Biochemist: A tryptophan sits on a helix of our target, UPF0147 protein DRN63_01755, facing a nanobody binder.

The target sequence: MVEVKELEEAIKNLSQILEDRTVPRNIKEAVERAKNALEDESKELKVRIDAAIHALEEVSNDPNMPIYTRTQIWSIVSLLESI

The starting nanobody: QVQLVESGGGLVQAGDSLRLSCAASGRTDSIRHIAWFRQAPGKEREFVAAINWSRGRRYYADSVRGRFTISKDNAKNTVNLRMNSLKSEDTAIYYCAALLGDPSGGRGGDDGGFYWGQGTQVTVSS

Backbone model:
Amino acid sequence: MVEVKELEEAIKNLSQILEDRTVPRNIKEAVERAKNALEDESKELKVRIDAAIHALEEVSNDPNMPIYTRTQIWSIVSLLESI
Amino acid sequence: QVQLVESGGGLVQAGDSLRLSCAASGRTDSIRHIAWFRQAPGKEREFVAAINWSRGRRYYADSVRGRFTISKDNAKNTVNLRMNSLKSEDTAIYYCAALLGDPSGGRGGDDGGFYWGQGTQVTVSS
């Protein structure tokens, strides 16, 4: 049995980005897709994690992403990869 | 603490190639991402490329995709940026940056959580 504290932390951190009014909308849209993927209990955990990382990666190439937001997103990716 | 030292910058002509290196020392076992940013005069520092340290996944800004390649050498704790088909628009100071996974290191950086190198100048003449 695997306790997924890191999954819960990742979802919390994604929610924090969604609540930050300074984050551009297109980035929030990708973050919401990642959160939704993590919360999709109809799929295996590995599939959920891979889908979330993919959504975050799509926006990580955006030249207009603020450096502070990039730090947040990559910290979440690193957390998800530790699962 | 992580220290980053860039090397390999210089003056080249459009169409040339360069290879930048970023040597990491200190608490390198805490590194989770290494990235290259660049800053042209009068512009904000912008993302260029990055590599996920543990799994080797790579990221590129659209403006450099297909021309630049990021790679890492685990034995030397270095990350390389091979820059092909250089354009005058690539002229900038190139900075190496590290993001740590240690909670004390990953949340405490003054520059958005990254530890930064000193930068290396790349100048592309037409």
């Amino acid at each position: 049995m695997v306790e997924v504290k890191e999954l819960e932390e990742a979802i919390k951190n994604l929610s924090q980005i969604l609540e930050d009014r300074t984050v551009p909308r297109n980035i929030k849209e990708a973050v919401e897709r990642a959160k939704n993927a993590l919360e999709d209990e109809s799929k295996e955990l590995k599939v959920r994690i891979d889908a979330a990382i993919h959504a975050l990666e799509e926006v990580s190439n955006d030249p207009n992403m603020p450096i502070y937001t990039r730090t947040q997103i990559w910290s979440i990716v690193s957390l998800l990869e530790s699962i | 603490q992580v220290q980053l030292v860039e090397s390999g910058g210089g003056l080249v002509q459009a169409g040339d190639s360069l290879r930048l290196s970023c040597a990491a020392s200190g608490r390198t076992d805490s590194i989770r991402h290494i990235a290259w940013f660049r800053q042209a005069p009068g512009k904000e520092r912008e993302f260029v490329a990055a590599i996920n340290w543990s799994r080797g996944r790579r990221y590129y800004a659209d403006s450099v995709r297909g021309r630049f390649t990021i790679s890492k050498d685990n034995a030397k704790n270095t990350v390389n940026l091979r820059m092909n088909s250089l354009k005058s628009e690539d002229t900038a100071i190139y900075y190496c940056a590290a993001l740590l996974g240690d909670p004390s290191g990953g949340r405490g950086g003054d520059d958005g959580g990254f530890y930064w190198g000193q930068g290396t100048q790349v100048t592309v003449s037409s």

Structural biologist: That is target Trp74, with both chains numbered sequentially rather than by an antibody scheme. All structures and binding effects here are computed and would need confirming by experiment.

Biochemist: Take H33A, in the binder's CDR1, where His33 rests against target Trp74. Is it a predicted improvement?

Structural biologist: No, a large regression. No reliable binding mode emerges, perhaps because alanine leaves a gap beside the indole ring.

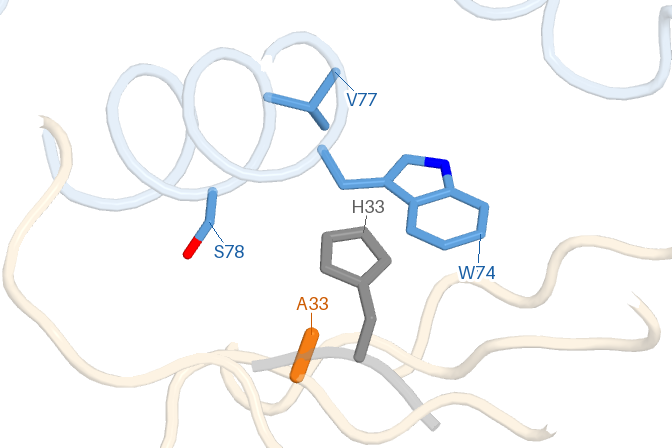
H33A near target Trp74, Val77 and Ser78, with the old side chain gray, the new one orange and target residues blue. Throughout, dashed lines are the polar contacts of just the one model drawn; the discussion ignores those that don't recur across predictions.

Biochemist: G106V replaces a CDR3 glycine with no lasting target contact. Is it predicted to bind worse than the running best?

Structural biologist: No, about equally. Valine grazes target Ser75, while contacts with target Arg70 and Thr71 drop away elsewhere. The starting design stays.

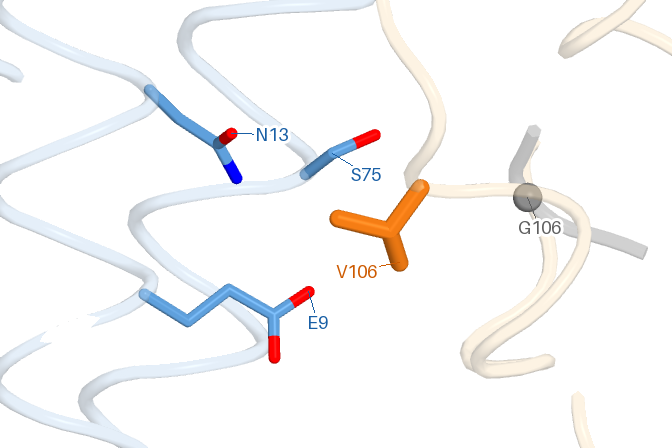
G106V near target Glu9, Asn13 and Ser75, with the old binder laid onto the new pose.

Biochemist: CDR3's Leu99 lies against target Thr71 and Trp74. I wonder whether L99V weakens predicted binding.

Structural biologist: Yes, greatly, and the complex becomes uncertain. The shorter valine probably cannot bridge those two residues.

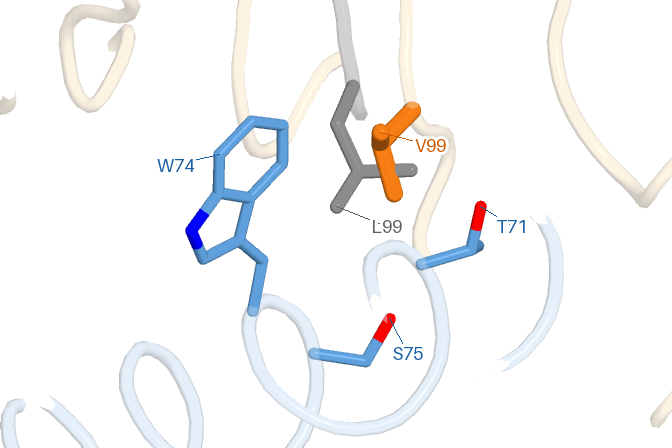
L99V beside target Thr71, Trp74 and Ser75.

Biochemist: In N52L/G105Y, CDR2's Asn52 starts out hydrogen-bonded to target Glu81, and CDR3's Gly105 has no steady partner. Does the prediction improve?

Structural biologist: No, it regresses. Leu52 only brushes Glu81, Tyr105 meets target Ser75, and binder Arg57 gains a salt bridge to Glu81. Losing the hydrogen bond or stiffening the loop might cost something, but the effects are entangled.

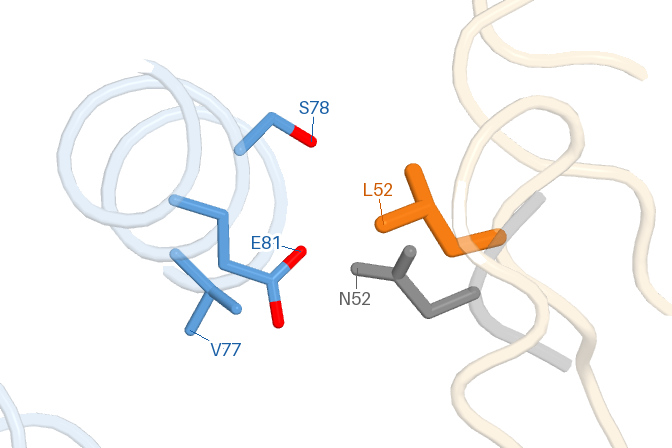
N52L beside target Val77, Ser78 and Glu81.

Biochemist: Consider A50L/G106L/G112L. CDR2's Ala50 touches target Trp74; in CDR3, Gly106 is free and Gly112's backbone hydrogen-bonds to target Thr71. Is modelled binding worse?

Structural biologist: Yes, far worse, with no dependable pose. Crowding at Trp74 or Thr71 is plausible, though no single substitution can be blamed.

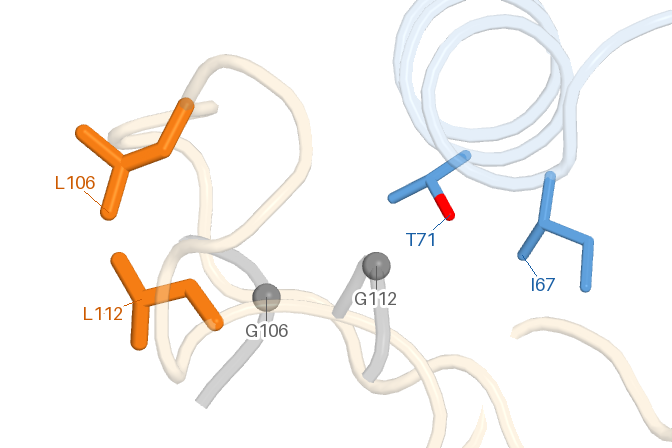
G112L and G106L near target Ile67 and Thr71, with the variant laid onto the earlier design's pose.

Biochemist: H33A/N52L/G108P alters the histidine on target Trp74, the asparagine bonded to target Glu81, and an unengaged CDR3 glycine. Would you expect a weaker binder?

Structural biologist: Stronger, in fact, and it becomes the running best. Ala33 has no steady contact, but Leu52 now packs against target Trp74 and Val77, and Pro108 against target Tyr68. Binder Ser54 and Arg57 engage Glu81. Leucine may supply the cover that histidine gave Trp74, which would explain why H33A fares differently alone, but the credit belongs to the combination.

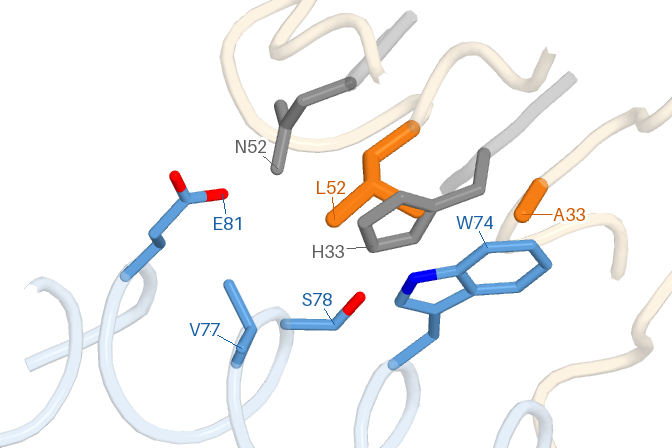
N52L and H33A near target Trp74, Val77, Ser78 and Glu81.

Biochemist: Now R55K/R57K/G112L. In CDR2, Arg55 hydrogen-bonds to target Glu81's backbone and Arg57 forms salt bridges with target Glu57 and Glu81; Gly112 bonds to target Thr71. Any predicted gain?

Structural biologist: No, a regression. Both lysines touch Glu81, but of those bonds only the Glu57 bridge survives, and Leu112 leans on target Tyr68. Arginine's broad guanidinium may serve where charge alone cannot, although losing the Thr71 bond could matter too.

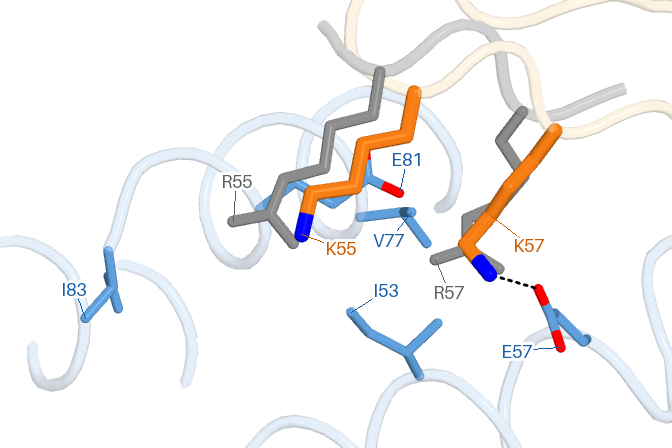
R57K and R55K near target Ile53, Glu57, Val77 and Glu81.

Biochemist: R58K changes a CDR2 arginine with no regular hold on the target. Does it fall below the running best in the predictions?

Structural biologist: No, it is equivalent. Lysine is just as uninvolved, so the swap presumably matters little. Arg58 stays.

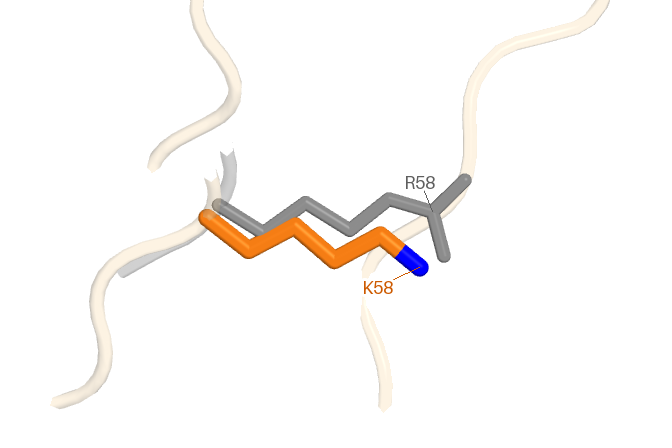
R58K, with no target residue close enough to draw.

Biochemist: CDR3's Phe114 contacts target Ile67, Thr71 and Trp74. Could you tell me whether F114L weakens modelled binding?

Structural biologist: It strengthens it greatly, giving a new running best. Leu114 keeps only Thr71, while the binder's framework Phe37 reaches Trp74 and Pro108 leaves target Tyr68. The smaller side chain may let the surfaces settle together better.

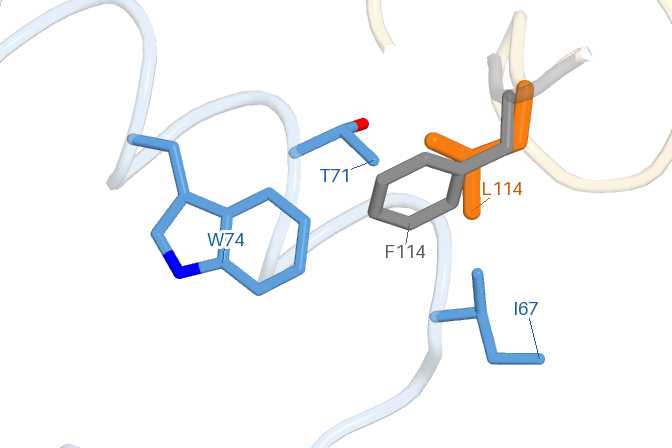
F114L beside target Ile67, Thr71 and Trp74.

Biochemist: CDR2's Ser54 now hydrogen-bonds to target Glu81. Is S54K a computed improvement?

Structural biologist: No, neither better nor worse. Lysine lies along target Glu81 and Ser82 without a salt bridge, so packing seems to offset the lost bond. Ser54 remains.

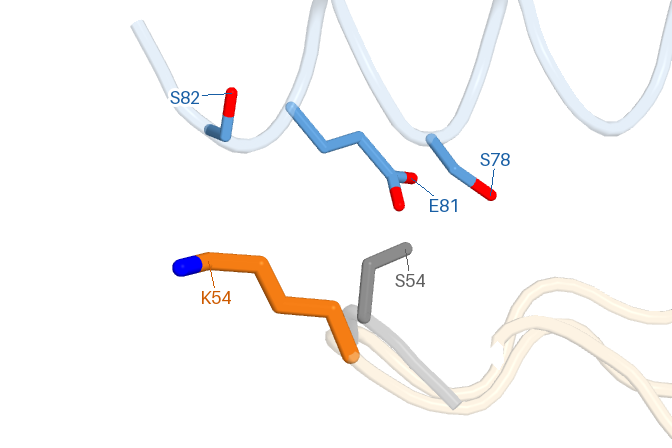
S54K beside target Ser78, Glu81 and Ser82.

Biochemist: L52R/S54T replaces that serine and the leucine on target Trp74 and Val77. Is it predicted to be worse?

Structural biologist: Yes, much worse. Arg52 hydrogen-bonds to Trp74's backbone and target Ser78 and pairs with target Glu81, which Thr54 scarcely reaches. Binder Tyr59 also leaves Trp74. The polar bonds apparently cannot repay the lost hydrophobic packing, though threonine may contribute.

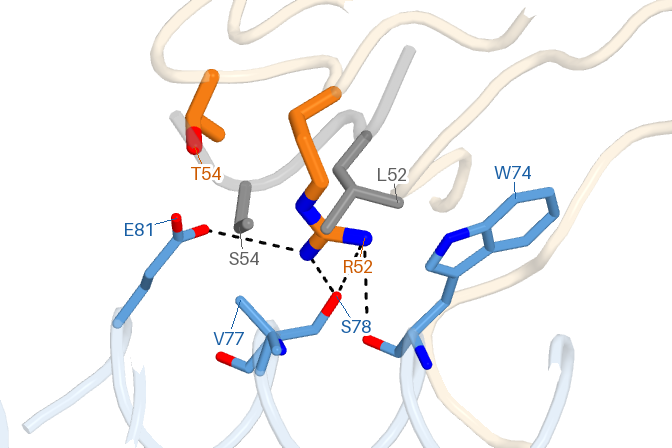
L52R and S54T near target Trp74, Val77, Ser78 and Glu81.

Biochemist: With S54N/R57P/L99P, Ser54 and Arg57 start on the target's glutamates and Leu99 on its Thr71 and Trp74. Should I expect weaker binding?

Structural biologist: Yes, far weaker in the prediction, with no trustworthy arrangement. The prolines remove a charge and a hydrophobic contact, and may also distort the backbone.

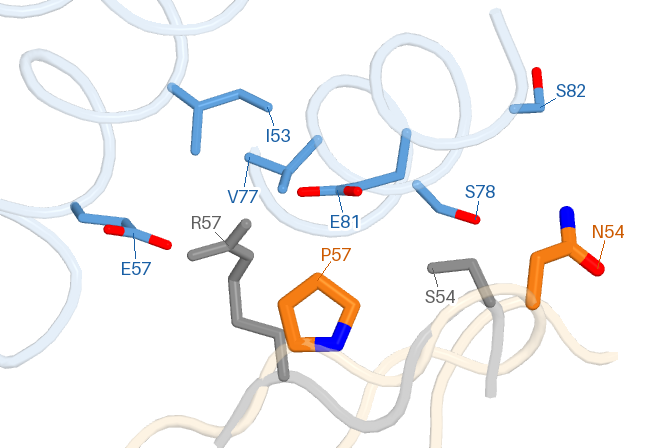
R57P and S54N near target Ile53, Glu57, Val77 and Glu81.

Biochemist: R57M/Y59T changes the salt-bridging arginine and a CDR2 tyrosine resting on target Ser60 and Trp74. Does predicted binding improve?

Structural biologist: No, it drops sharply. Met57 touches target Glu57 and Val77 but has no charge, and Thr59 reaches only Ser60. Those losses probably outweigh binder Arg107's new salt bridge to target Asp20.

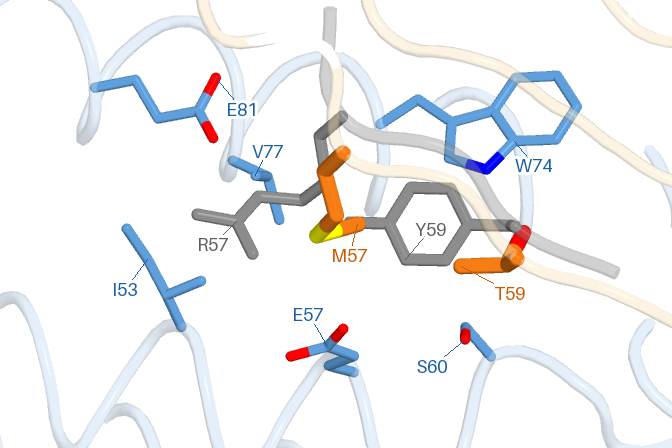
R57M and Y59T near target Glu57, Ser60, Trp74, Val77 and Glu81.

Biochemist: In R55Y/Y59V/L114T, the old residues hold target Glu81, Ser60 with Trp74, and Thr71, respectively. Is it computed to be worse than the running best?

Structural biologist: Yes, by a wide margin. Tyr55 preserves the bond to Glu81's backbone and Thr114 hydrogen-bonds to Thr71, but Val59 hardly reaches Ser60. Binder Phe37 and position 59 both lose Trp74, a likely cost, and the Ser54 and Gly112 hydrogen bonds go too.

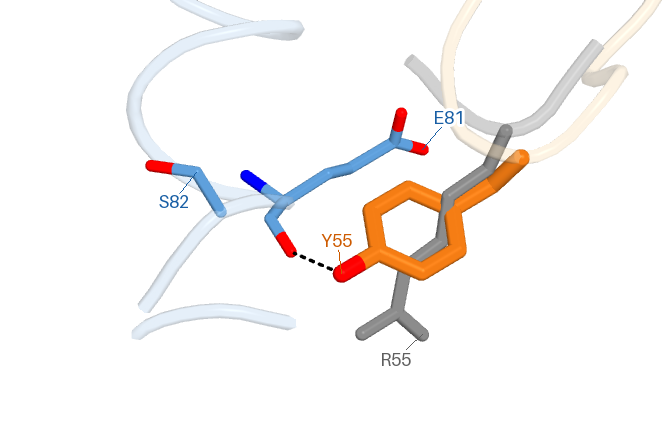
R55Y beside target Glu81 and Ser82.

Biochemist: For R32L/S54L, CDR1's Arg32 currently hydrogen-bonds to target Ser75 and touches target Ser78, while Ser54 bonds to target Glu81. I wonder if the pair weakens predicted binding.

Structural biologist: It strengthens it, and becomes the running best. Leu32 skims both serines, while Leu54 packs along target Glu81 and Ser82. Lysine made similar contacts without benefit, so the gain may reflect leucine's hydrophobicity, removal of Arg32, or both.

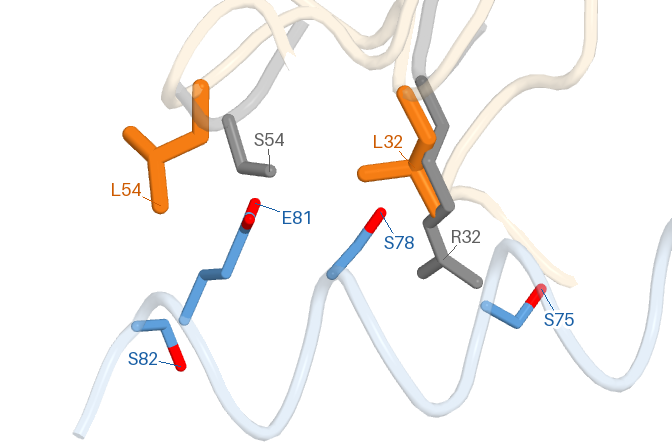
S54L and R32L near target Ser75, Ser78, Glu81 and Ser82.

Biochemist: R58K/P108G changes a CDR2 and a CDR3 residue, neither now in steady contact. Is it a predicted improvement?

Structural biologist: No, about the same, and it is not kept. Neither replacement engages the target, suggesting that Pro108 is dispensable by this stage.

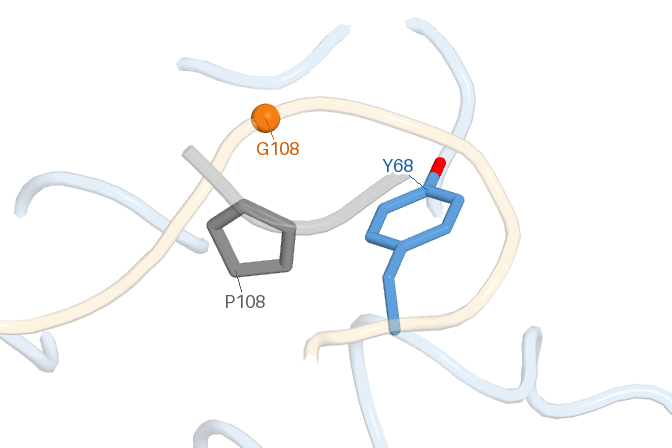
P108G near target Tyr68.

Biochemist: Which design is best overall?

Structural biologist: The one carrying R32L/H33A/N52L/S54L/G108P/F114L, predicted to bind far better than the start, with a confidently modelled interface.

Its sequence: QVQLVESGGGLVQAGDSLRLSCAASGRTDSILAIAWFRQAPGKEREFVAAILWLRGRRYYADSVRGRFTISKDNAKNTVNLRMNSLKSEDTAIYYCAALLGDPSGGRPGDDGGLYWGQGTQVTVSS

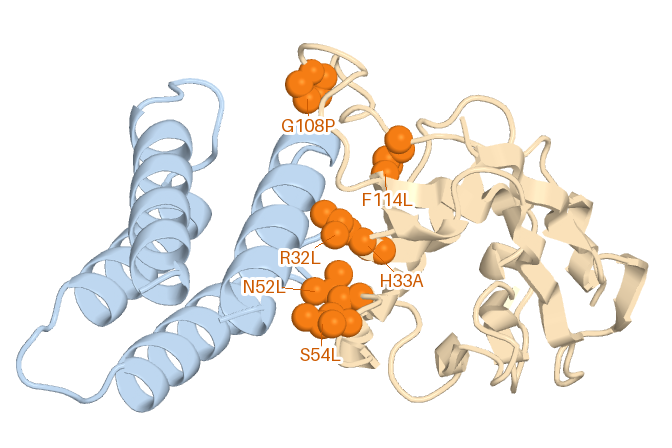
The final complex, with the target pale blue, the binder pale orange and side chains that differ from the start as orange spheres.

Biochemist: So what does this target want from a binder?

Structural biologist: The predictions favor a hydrophobic cradle for target Trp74, built from binder Phe37, Phe47, Leu52, Tyr59 and Leu99, with small Ala35 and Ala50. Target Thr71 suits Leu99, leucine over phenylalanine at 114, and a backbone hydrogen bond from Gly112, while binder Phe37 and Trp116 cover target Ile67. At target Glu81, the favored arrangement is a salt bridge from Arg57, a backbone bond from Arg55, and Leu54 alongside. Binder positions 58 and 108 appear tolerant.

The predictions disfavor shortening Leu99, or removing His33 without other changes. Designs that shrink Tyr59, replace Arg57, put charge at 52 or add bulk at 50 or 112 also fare poorly, though those substitutions appear only in combinations. Above all, avoid trading the packing around Trp74 for extra polar bonds.